# Mutating a nanobody against a YCII-related protein

The surface this nanobody covers is a helical stretch and a nearby loop on a YCII-related domain-containing protein from Oceanospirillales, where hydrophobic side chains lie among acidic ones. All structures and binding changes here are computed predictions, not observations.

Target sequence: MRLACIFTDKIEMNEHRKMYGSDHLNYLKENNKEILIGGGFRDEVDGQFVGGMWILEVASFERATELIENDPYFVPELRSYKLKLWGKACDEPVVL

Starting nanobody: QVQLQESGGGLVQAGGSLRLSCAASGSTSSINLMGWYRQAPGKEREQVAGITSSGSTLYADSVKGRFTISRDNDTVYLQMNSLKPEDTAVYYCAAALRPYPLLPEFMDYWGQGTQVTVSS

Co-folded model of the target and the binder:
């Protein structure tokens, strides 16, 4: 199943990102068959990150939750998330 | 359980140096984060420096360029150079098993503390 995950971060998350950034990128790379793409949200072009988004291809919502909560960035006091079933509107492949 | 033992505190003149050590023992196989914290009399305990199992470090702005955290297996060191009277505090070692923030409320284990006194 394909899921979209939307992360919302508290401002204290920005220091956590600095400390665990390399560990997070390695985590995404190690799981890239299931975490198809991830990125950060900003409200301004040169602003701080305020959250992020993943697109996942996983067997279940439970597996998606496992991947999200095992990420070095995940601290429940600093980061919340929402999961939704998601699908491409068009069939053409996209390389970002 | 994890036990933390600090050593290396003492009295030093301003401009001097000290090296603190923190030895972890017990169930240490998955310590992800170790850090140094300090508490001056009448003040809140504050973060000083932290180091992850991957070697990433973070410093409080007040100690950047003067203090260096390092790790050798289950022992963490804090090299404190160019010490100032305002660095006078009880210094605590702490550890977390998960990749947590350096804030005191996220630490799983604490040492008993070692006194650092910087005289002018």
């Amino acid at each position: 199943m394909r899921l979209a995950c939307i992360f919302t971060d508290k401002i204290e998350m920005n220091e956590h990102r600095k400390m665990y950034g390399s560990d997070h990128l390695n985590y995404l790379k190690e799981n890239n068959k299931e975490i198809l793409i991830g990125g950060g949200f900003r409200d301004e072009v040169d602003g701080q990150f305020v959250g992020g988004m993943w697109i996942l291809e996983v067997a279940s919502f439970e597996r998606a939750t496992e991947l999200i909560e095992n990420d070095p960035y995940f601290v429940p006091e600093l980061r919340s998330y929402k999961l939704k079933l998601w699908g491409k509107a068009c069939d053409e492949p996209v390389v970002l | 359980q994890v036990q933390l033992q600090e050593s290396g505190g003492g009295l030093v003149q301003a401009g001097g140096s000290l090296r603190l050590s923190c030895a972890a023992s017990g169930s240490t196989s998955s310590i992800n984060l170790m850090g140094w914290y300090r508490q001056a009399p009448g003040k809140e305990r504050e973060q000083v420096a932290g180091i992850t199992s991957s070697g990433s470090t973070l410093y409080a702005d007040s100690v950047k360029g003067r203090f260096t955290i390092s790790r050798d297996n289950d022992t963490v060191y804090l090299q404190m150079n160019s010490l100032k009277p305002e660095d006078t505090a009880v210094y605590y070692c702490a550890a977390a098993l998960r990749p947590y923030p350096l804030l005191p409320e996220f630490m799983d284990y604490w040492g008993q503390g070692t006194q650092v006194t910087v005289s002018s």

Numbering is sequential along each chain, not by an antibody scheme. The starting design, which is the first running best, meets the target's Met19 with all three binding loops (CDRs), while CDR3 also reaches the target's Pro72, Val75 and Glu77.

## Trial 1: Y100R

Problem: Would Y100R be a predicted step backward?

Solution: No, a step forward, and it becomes the running best. In CDR3, Tyr100 and Arg100 both hydrogen-bond through their backbone to the target's Tyr20, so the contacts leave the gain unexplained.

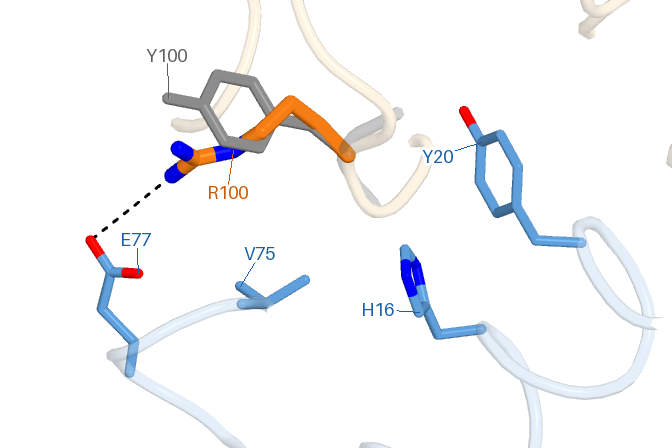
Y100R near the target's His16, Tyr20, Val75 and Glu77, with the old side chain gray, the new orange and target residues blue. The close-ups each come from a single predicted structure, whose polar contacts are dashed; a bond that most other predictions lack is treated as absent in the text.

## Trial 2: R100P and F106N

Problem: Is the R100P/F106N variant predicted to bind worse than the running best?

Solution: Yes, far worse, with no reliable placement. In CDR3, Arg100 had its backbone bond to the target's Tyr20, and Phe106 lay against the target's Glu77. Proline constrains the backbone and asparagine removes an aromatic face; either could matter.

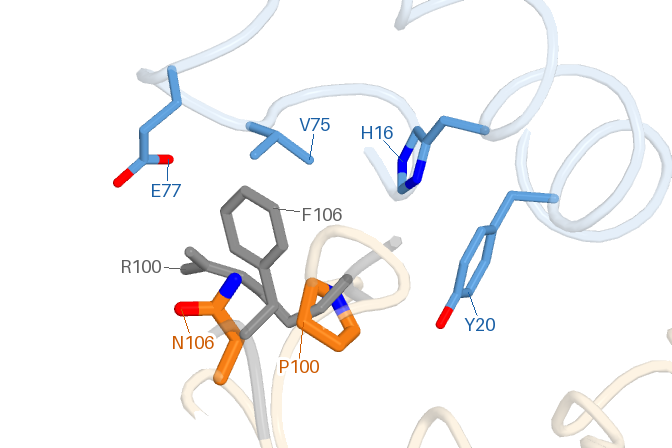
R100P and F106N with the target's His16, Tyr20, Val75 and Glu77.

## Trial 3: L33F

Problem: Does L33F give a stronger or a weaker predicted binder?

Solution: A much weaker one. Leu33 in CDR1 rests on the target's Met19, whereas the variant finds no convincing position. A rigid ring may fit this space poorly.

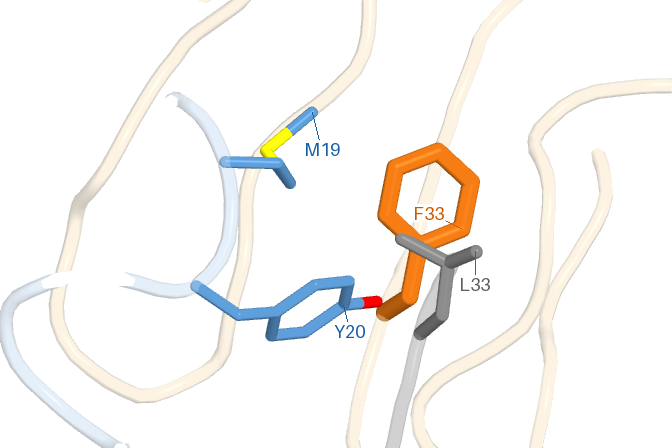
L33F beside the target's Met19 and Tyr20.

## Trial 4: R98L and F106L

Problem: Do R98L and F106L improve predicted binding?

Solution: No, it worsens. In CDR3, Arg98 hydrogen-bonds to the backbone of the target's Glu69, but Leu98 holds no lasting contact. Phe106's packing against the target's Glu77 dwindles to Leu106 grazing Val75 and Glu77. The binder's Ser56 gains a bond to the target's Met19 backbone, apparently too little compensation.

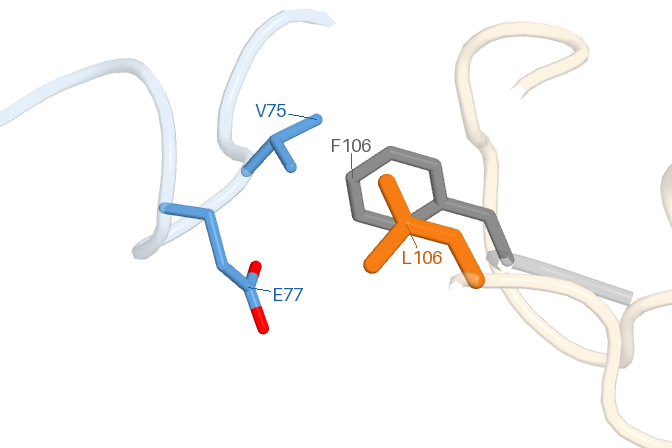
F106L with the target's Val75 and Glu77.

## Trial 5: P99M

Problem: Does P99M weaken predicted binding?

Solution: Yes. Met99 in CDR3 keeps proline's contacts with the target's Tyr20 and Pro72 and adds Asp23, but the binder's Leu33 leaves the target's Met19. Proline's rigidity may help shape the loop.

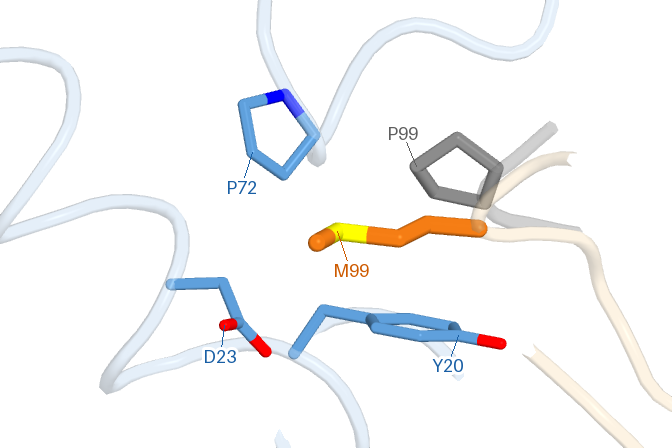
P99M among the target's Tyr20, Asp23 and Pro72.

## Trial 6: S56F and P101I

Problem: Would S56F with P101I set predicted binding back?

Solution: Yes, sharply, leaving no dependable pose. Ser56 in CDR2 only brushes the target's Met19, while Pro101 in CDR3 sits against its His16 and Val75. Added bulk and lost rigidity are both plausible causes.

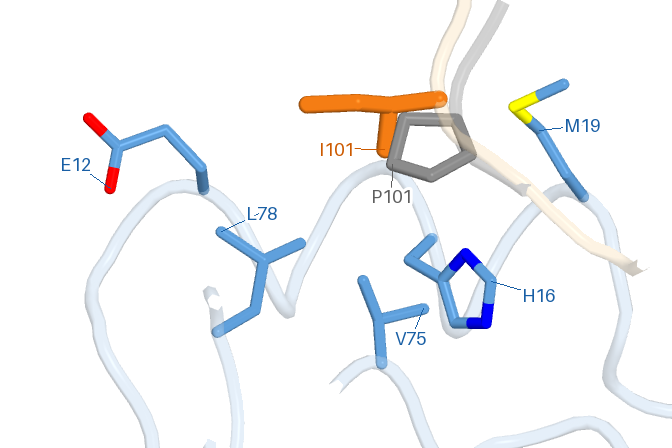
P101I with the target's His16, Met19, Val75 and Leu78.

## Trial 7: I51F

Problem: Is the I51F variant a worse binder in the prediction?

Solution: Yes, it is worse. Ile51 in CDR2 skims the target's Met19; Phe51 has no consistent contact, and the nanobody docks differently. The effect may be indirect, through the loop's shape.

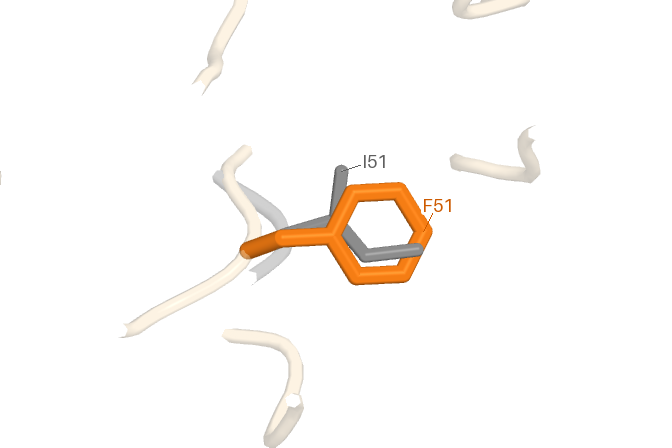
I51F with the old binder laid onto the new pose and no target residue near enough to draw.

## Trial 8: L33K

Problem: Which describes the L33K variant, stronger or weaker predicted binding?

Solution: Much weaker, and its placement is uncertain. Lysine puts a charge where CDR1's leucine meets the target's hydrophobic Met19, probably a poor match.

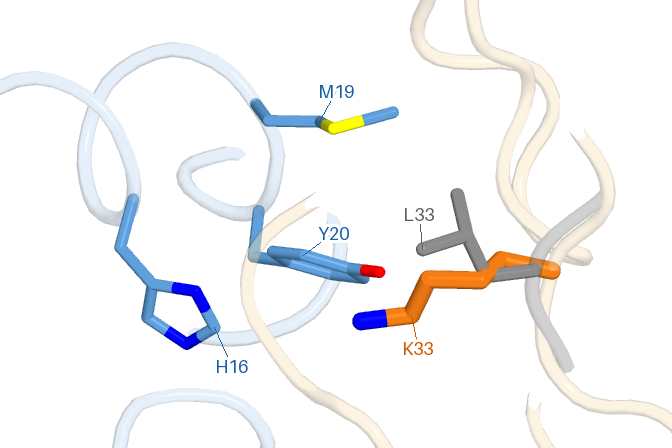
L33K, laid onto the earlier pose, with the target's His16, Met19 and Tyr20.

## Trial 9: S54N and P101L

Problem: Do S54N and P101L raise predicted binding?

Solution: No, it falls steeply, and no trustworthy pose emerges. Ser54 in CDR2 had hydrogen-bonded to the target's Asp23, and Pro101 had lain against its His16 and Val75. Both variants lacking this proline fare badly, but each carries another mutation.

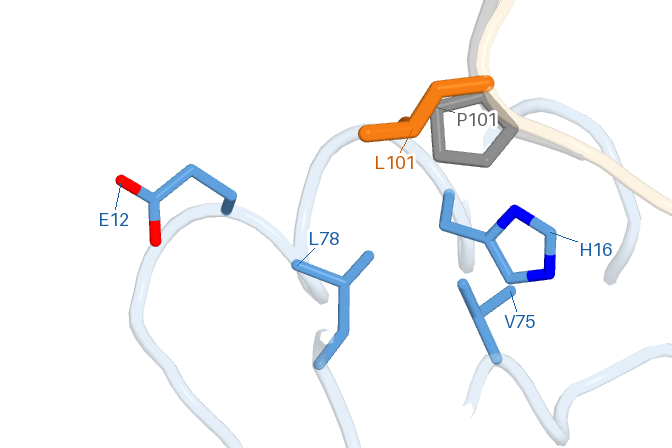
P101L with the target's Glu12, His16, Val75 and Leu78.

## Trial 10: G50R

Problem: Does G50R make a weaker predicted binder?

Solution: Yes, far weaker, without a settled position. Gly50 in CDR2 lies just within reach of the target's Met19, where a long, charged side chain may find no room.

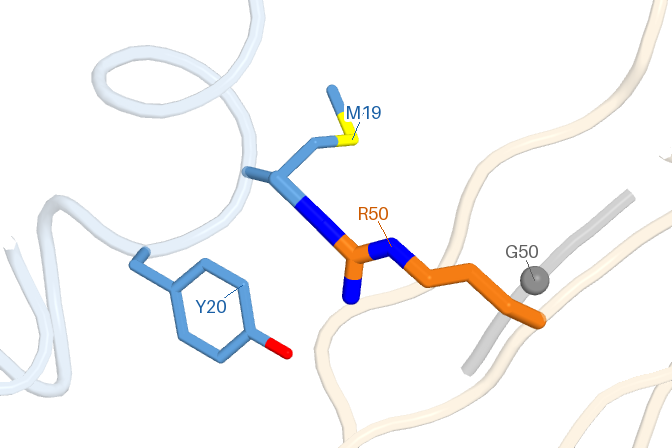
G50R near the target's Met19 and Tyr20.

## Trial 11: L33I and L102I

Problem: Would L33I with L102I be a step backward in the model?

Solution: Yes, binding worsens. Like the leucines, Ile33 in CDR1 rests on the target's Met19 and Ile102 in CDR3 grazes it. These unchanged contacts offer no explanation, though isoleucine's different branching may matter.

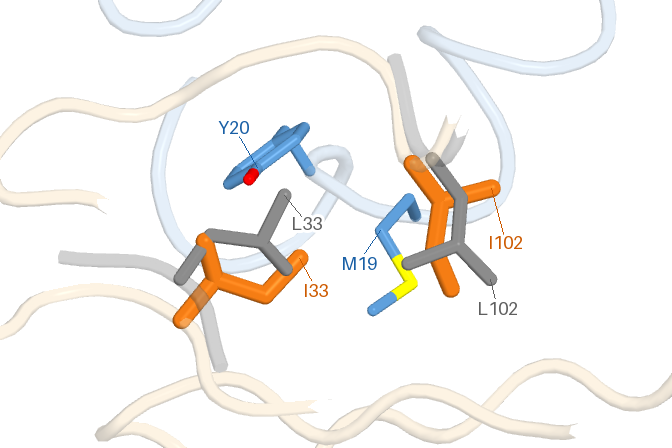
L33I and L102I around the target's Met19 and Tyr20.

## Trial 12: T52N

Problem: Is the T52N variant predicted to bind worse than the running best?

Solution: No, better, and it is carried forward. Asn52 in CDR2 retains threonine's packing against the target's Met19 and Tyr20, and its amide adds hydrogen bonds to the Met19 backbone and Asp23. The binder's Ser56 now packs against Met19, and its Leu58 moves from the target's Glu15 to Lys18. The gains seem to outweigh the loss of Leu33's packing and Arg100's backbone bond.

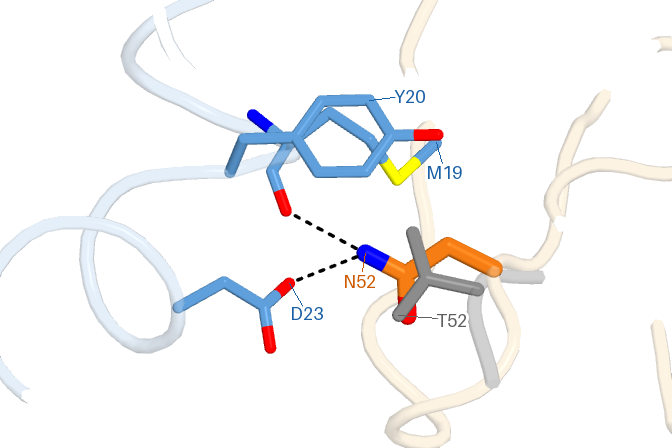
T52N with the target's Met19, Tyr20 and Asp23.

## Trial 13: R100T and L103F

Problem: Do R100T and L103F give a stronger or a weaker predicted binder?

Solution: A stronger one, the new running best. In CDR3, Arg100 brushes the target's His16, Tyr20 and Phe74, and Thr100 only His16 and Tyr20. Leu103 has no stable contact, but Phe103 lies against the target's Glu12 and Glu15, whose carbon chains can support a ring. The binder's Leu33 regains Met19, Arg98 forms a salt bridge with Glu77, and Phe106 reaches Leu78. Neither mutation can be credited alone.

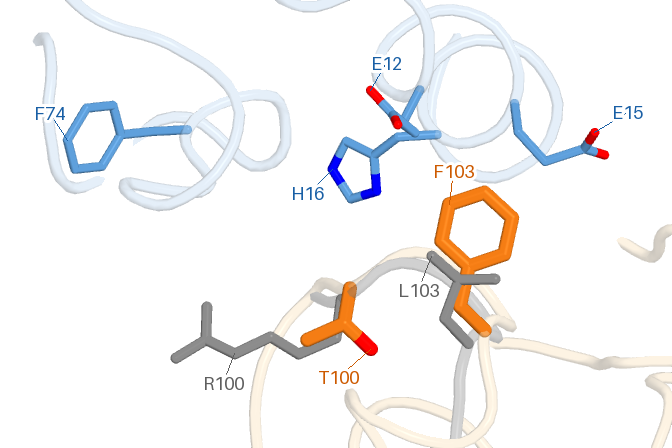
R100T and L103F with the target's Glu12, Glu15, His16 and Phe74.

## Trial 14: L102W

Problem: Does L102W improve predicted binding?

Solution: No, it declines. CDR3 trades Leu102's packing against the target's Met19 for Trp102's hydrogen bond to Glu15, and Phe106 loses the target's Leu78. The hydrophobic contacts appear to be worth more.

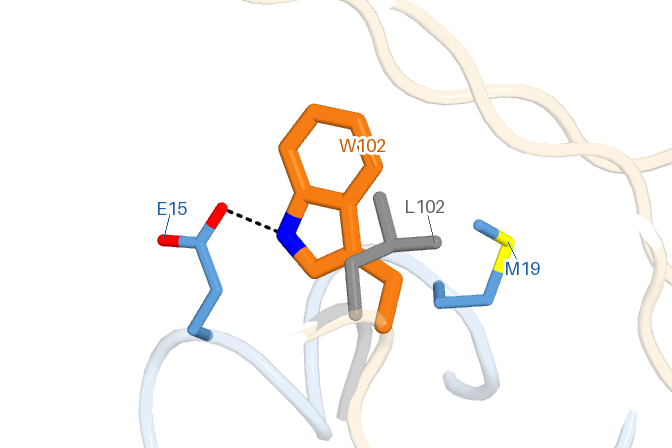
L102W with the target's Glu15 and Met19.

## Trial 15: L33F

Problem: Does L33F weaken predicted binding in this newer background?

Solution: Yes, greatly. Phe33 meets the target's Met19 as leucine does, but the binder's Pro101, Phe103 and Phe106 lose the target's His16, Glu15 and Leu78, respectively. The ring may nudge CDR3 out of place.

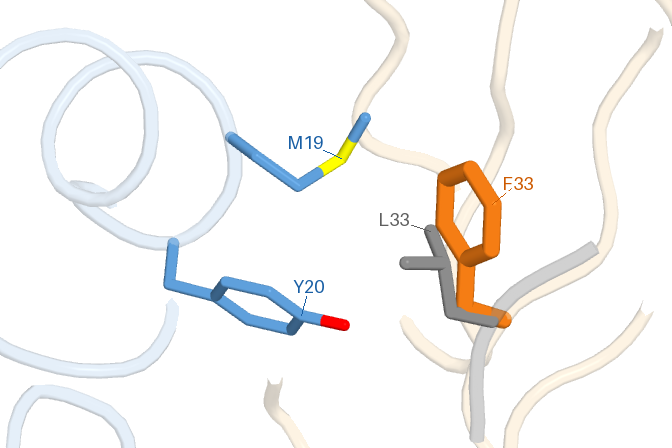
L33F next to the target's Met19 and Tyr20.

## Trial 16: N52V

Problem: Would N52V be a predicted step backward?

Solution: Yes, a large one. Val52 still lies against the target's Met19 and Tyr20 but cannot make asparagine's hydrogen bonds to Met19 and Asp23. Although Thr100 gains a backbone bond to the target's Tyr20, the result suggests that the amide matters.

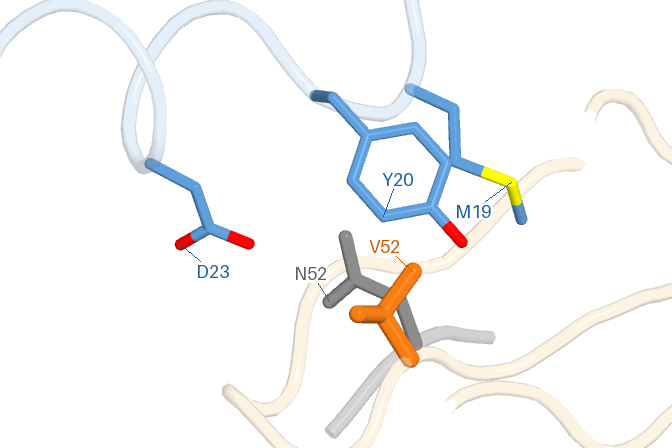
N52V with the target's Met19, Tyr20 and Asp23.

## Trial 17: I51R and T100Y

Problem: Is the I51R/T100Y variant predicted to bind worse than the running best?

Solution: Yes, far worse. Positions 51 and 100 keep their faint contacts, with the target's Met19 and its His16 and Tyr20, respectively. However, the binder loses Arg98's salt bridge and Phe106's contact with the target's Leu78. Either mutation could be responsible.

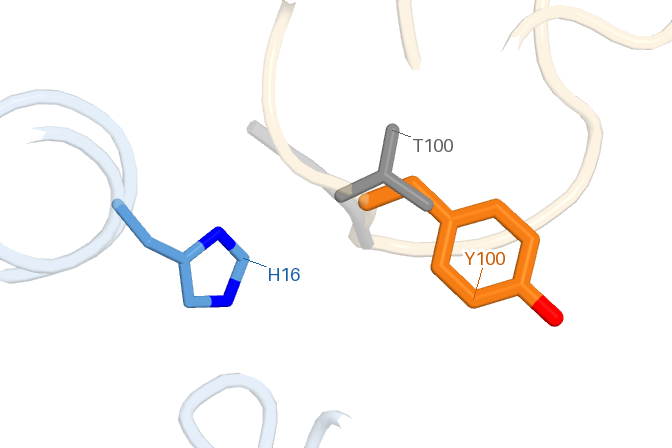
T100Y near the target's His16.

## The overall best design

The design from trial 13 differs from the start by T52N, Y100T and L103F. It is predicted to bind far better, with moderate confidence in the modelled interface.

Final sequence: QVQLQESGGGLVQAGGSLRLSCAASGSTSSINLMGWYRQAPGKEREQVAGINSSGSTLYADSVKGRFTISRDNDTVYLQMNSLKPEDTAVYYCAAALRPTPLFPEFMDYWGQGTQVTVSS

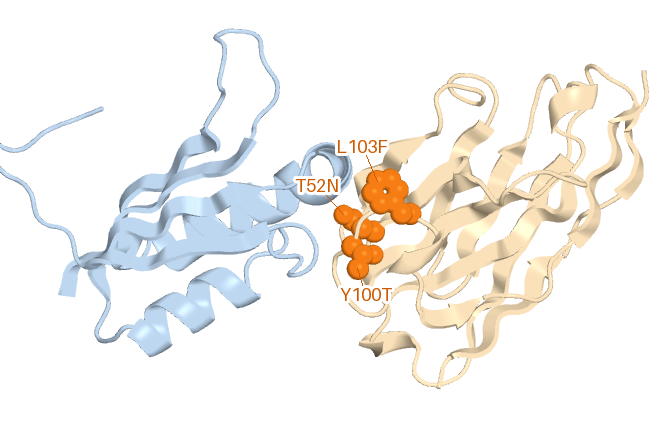
The whole final complex, target pale blue and binder pale orange, with side chains that differ from the start as orange spheres.

## What this target wants from a binder

The predictions favor leucines at binder positions 33, 58 and 102 around the target's Met19, with polar partners alongside: Asn52 for the Met19 backbone and Asp23, Ser54 for Asp23, and Asn32 for Tyr20.

In CDR3, they favor Pro99 against the target's Tyr20 and Pro72, and Pro101 against His16, Val75 and Leu78. The best design also pairs Arg98 with Glu77, lays Phe103 over Glu12 and Glu15, and sets Phe106 against Glu77 and Leu78. Evidence for positions 54, 98, 101, 103 and 106 comes only from paired mutations, and 32 and 58 are untested.

The predictions discourage a ring or positive charge at 33, large residues at 50 and 51, valine at 52, methionine at 99 and tryptophan at 102. A new contact seems to be worth little if it displaces packing on the target's Met19.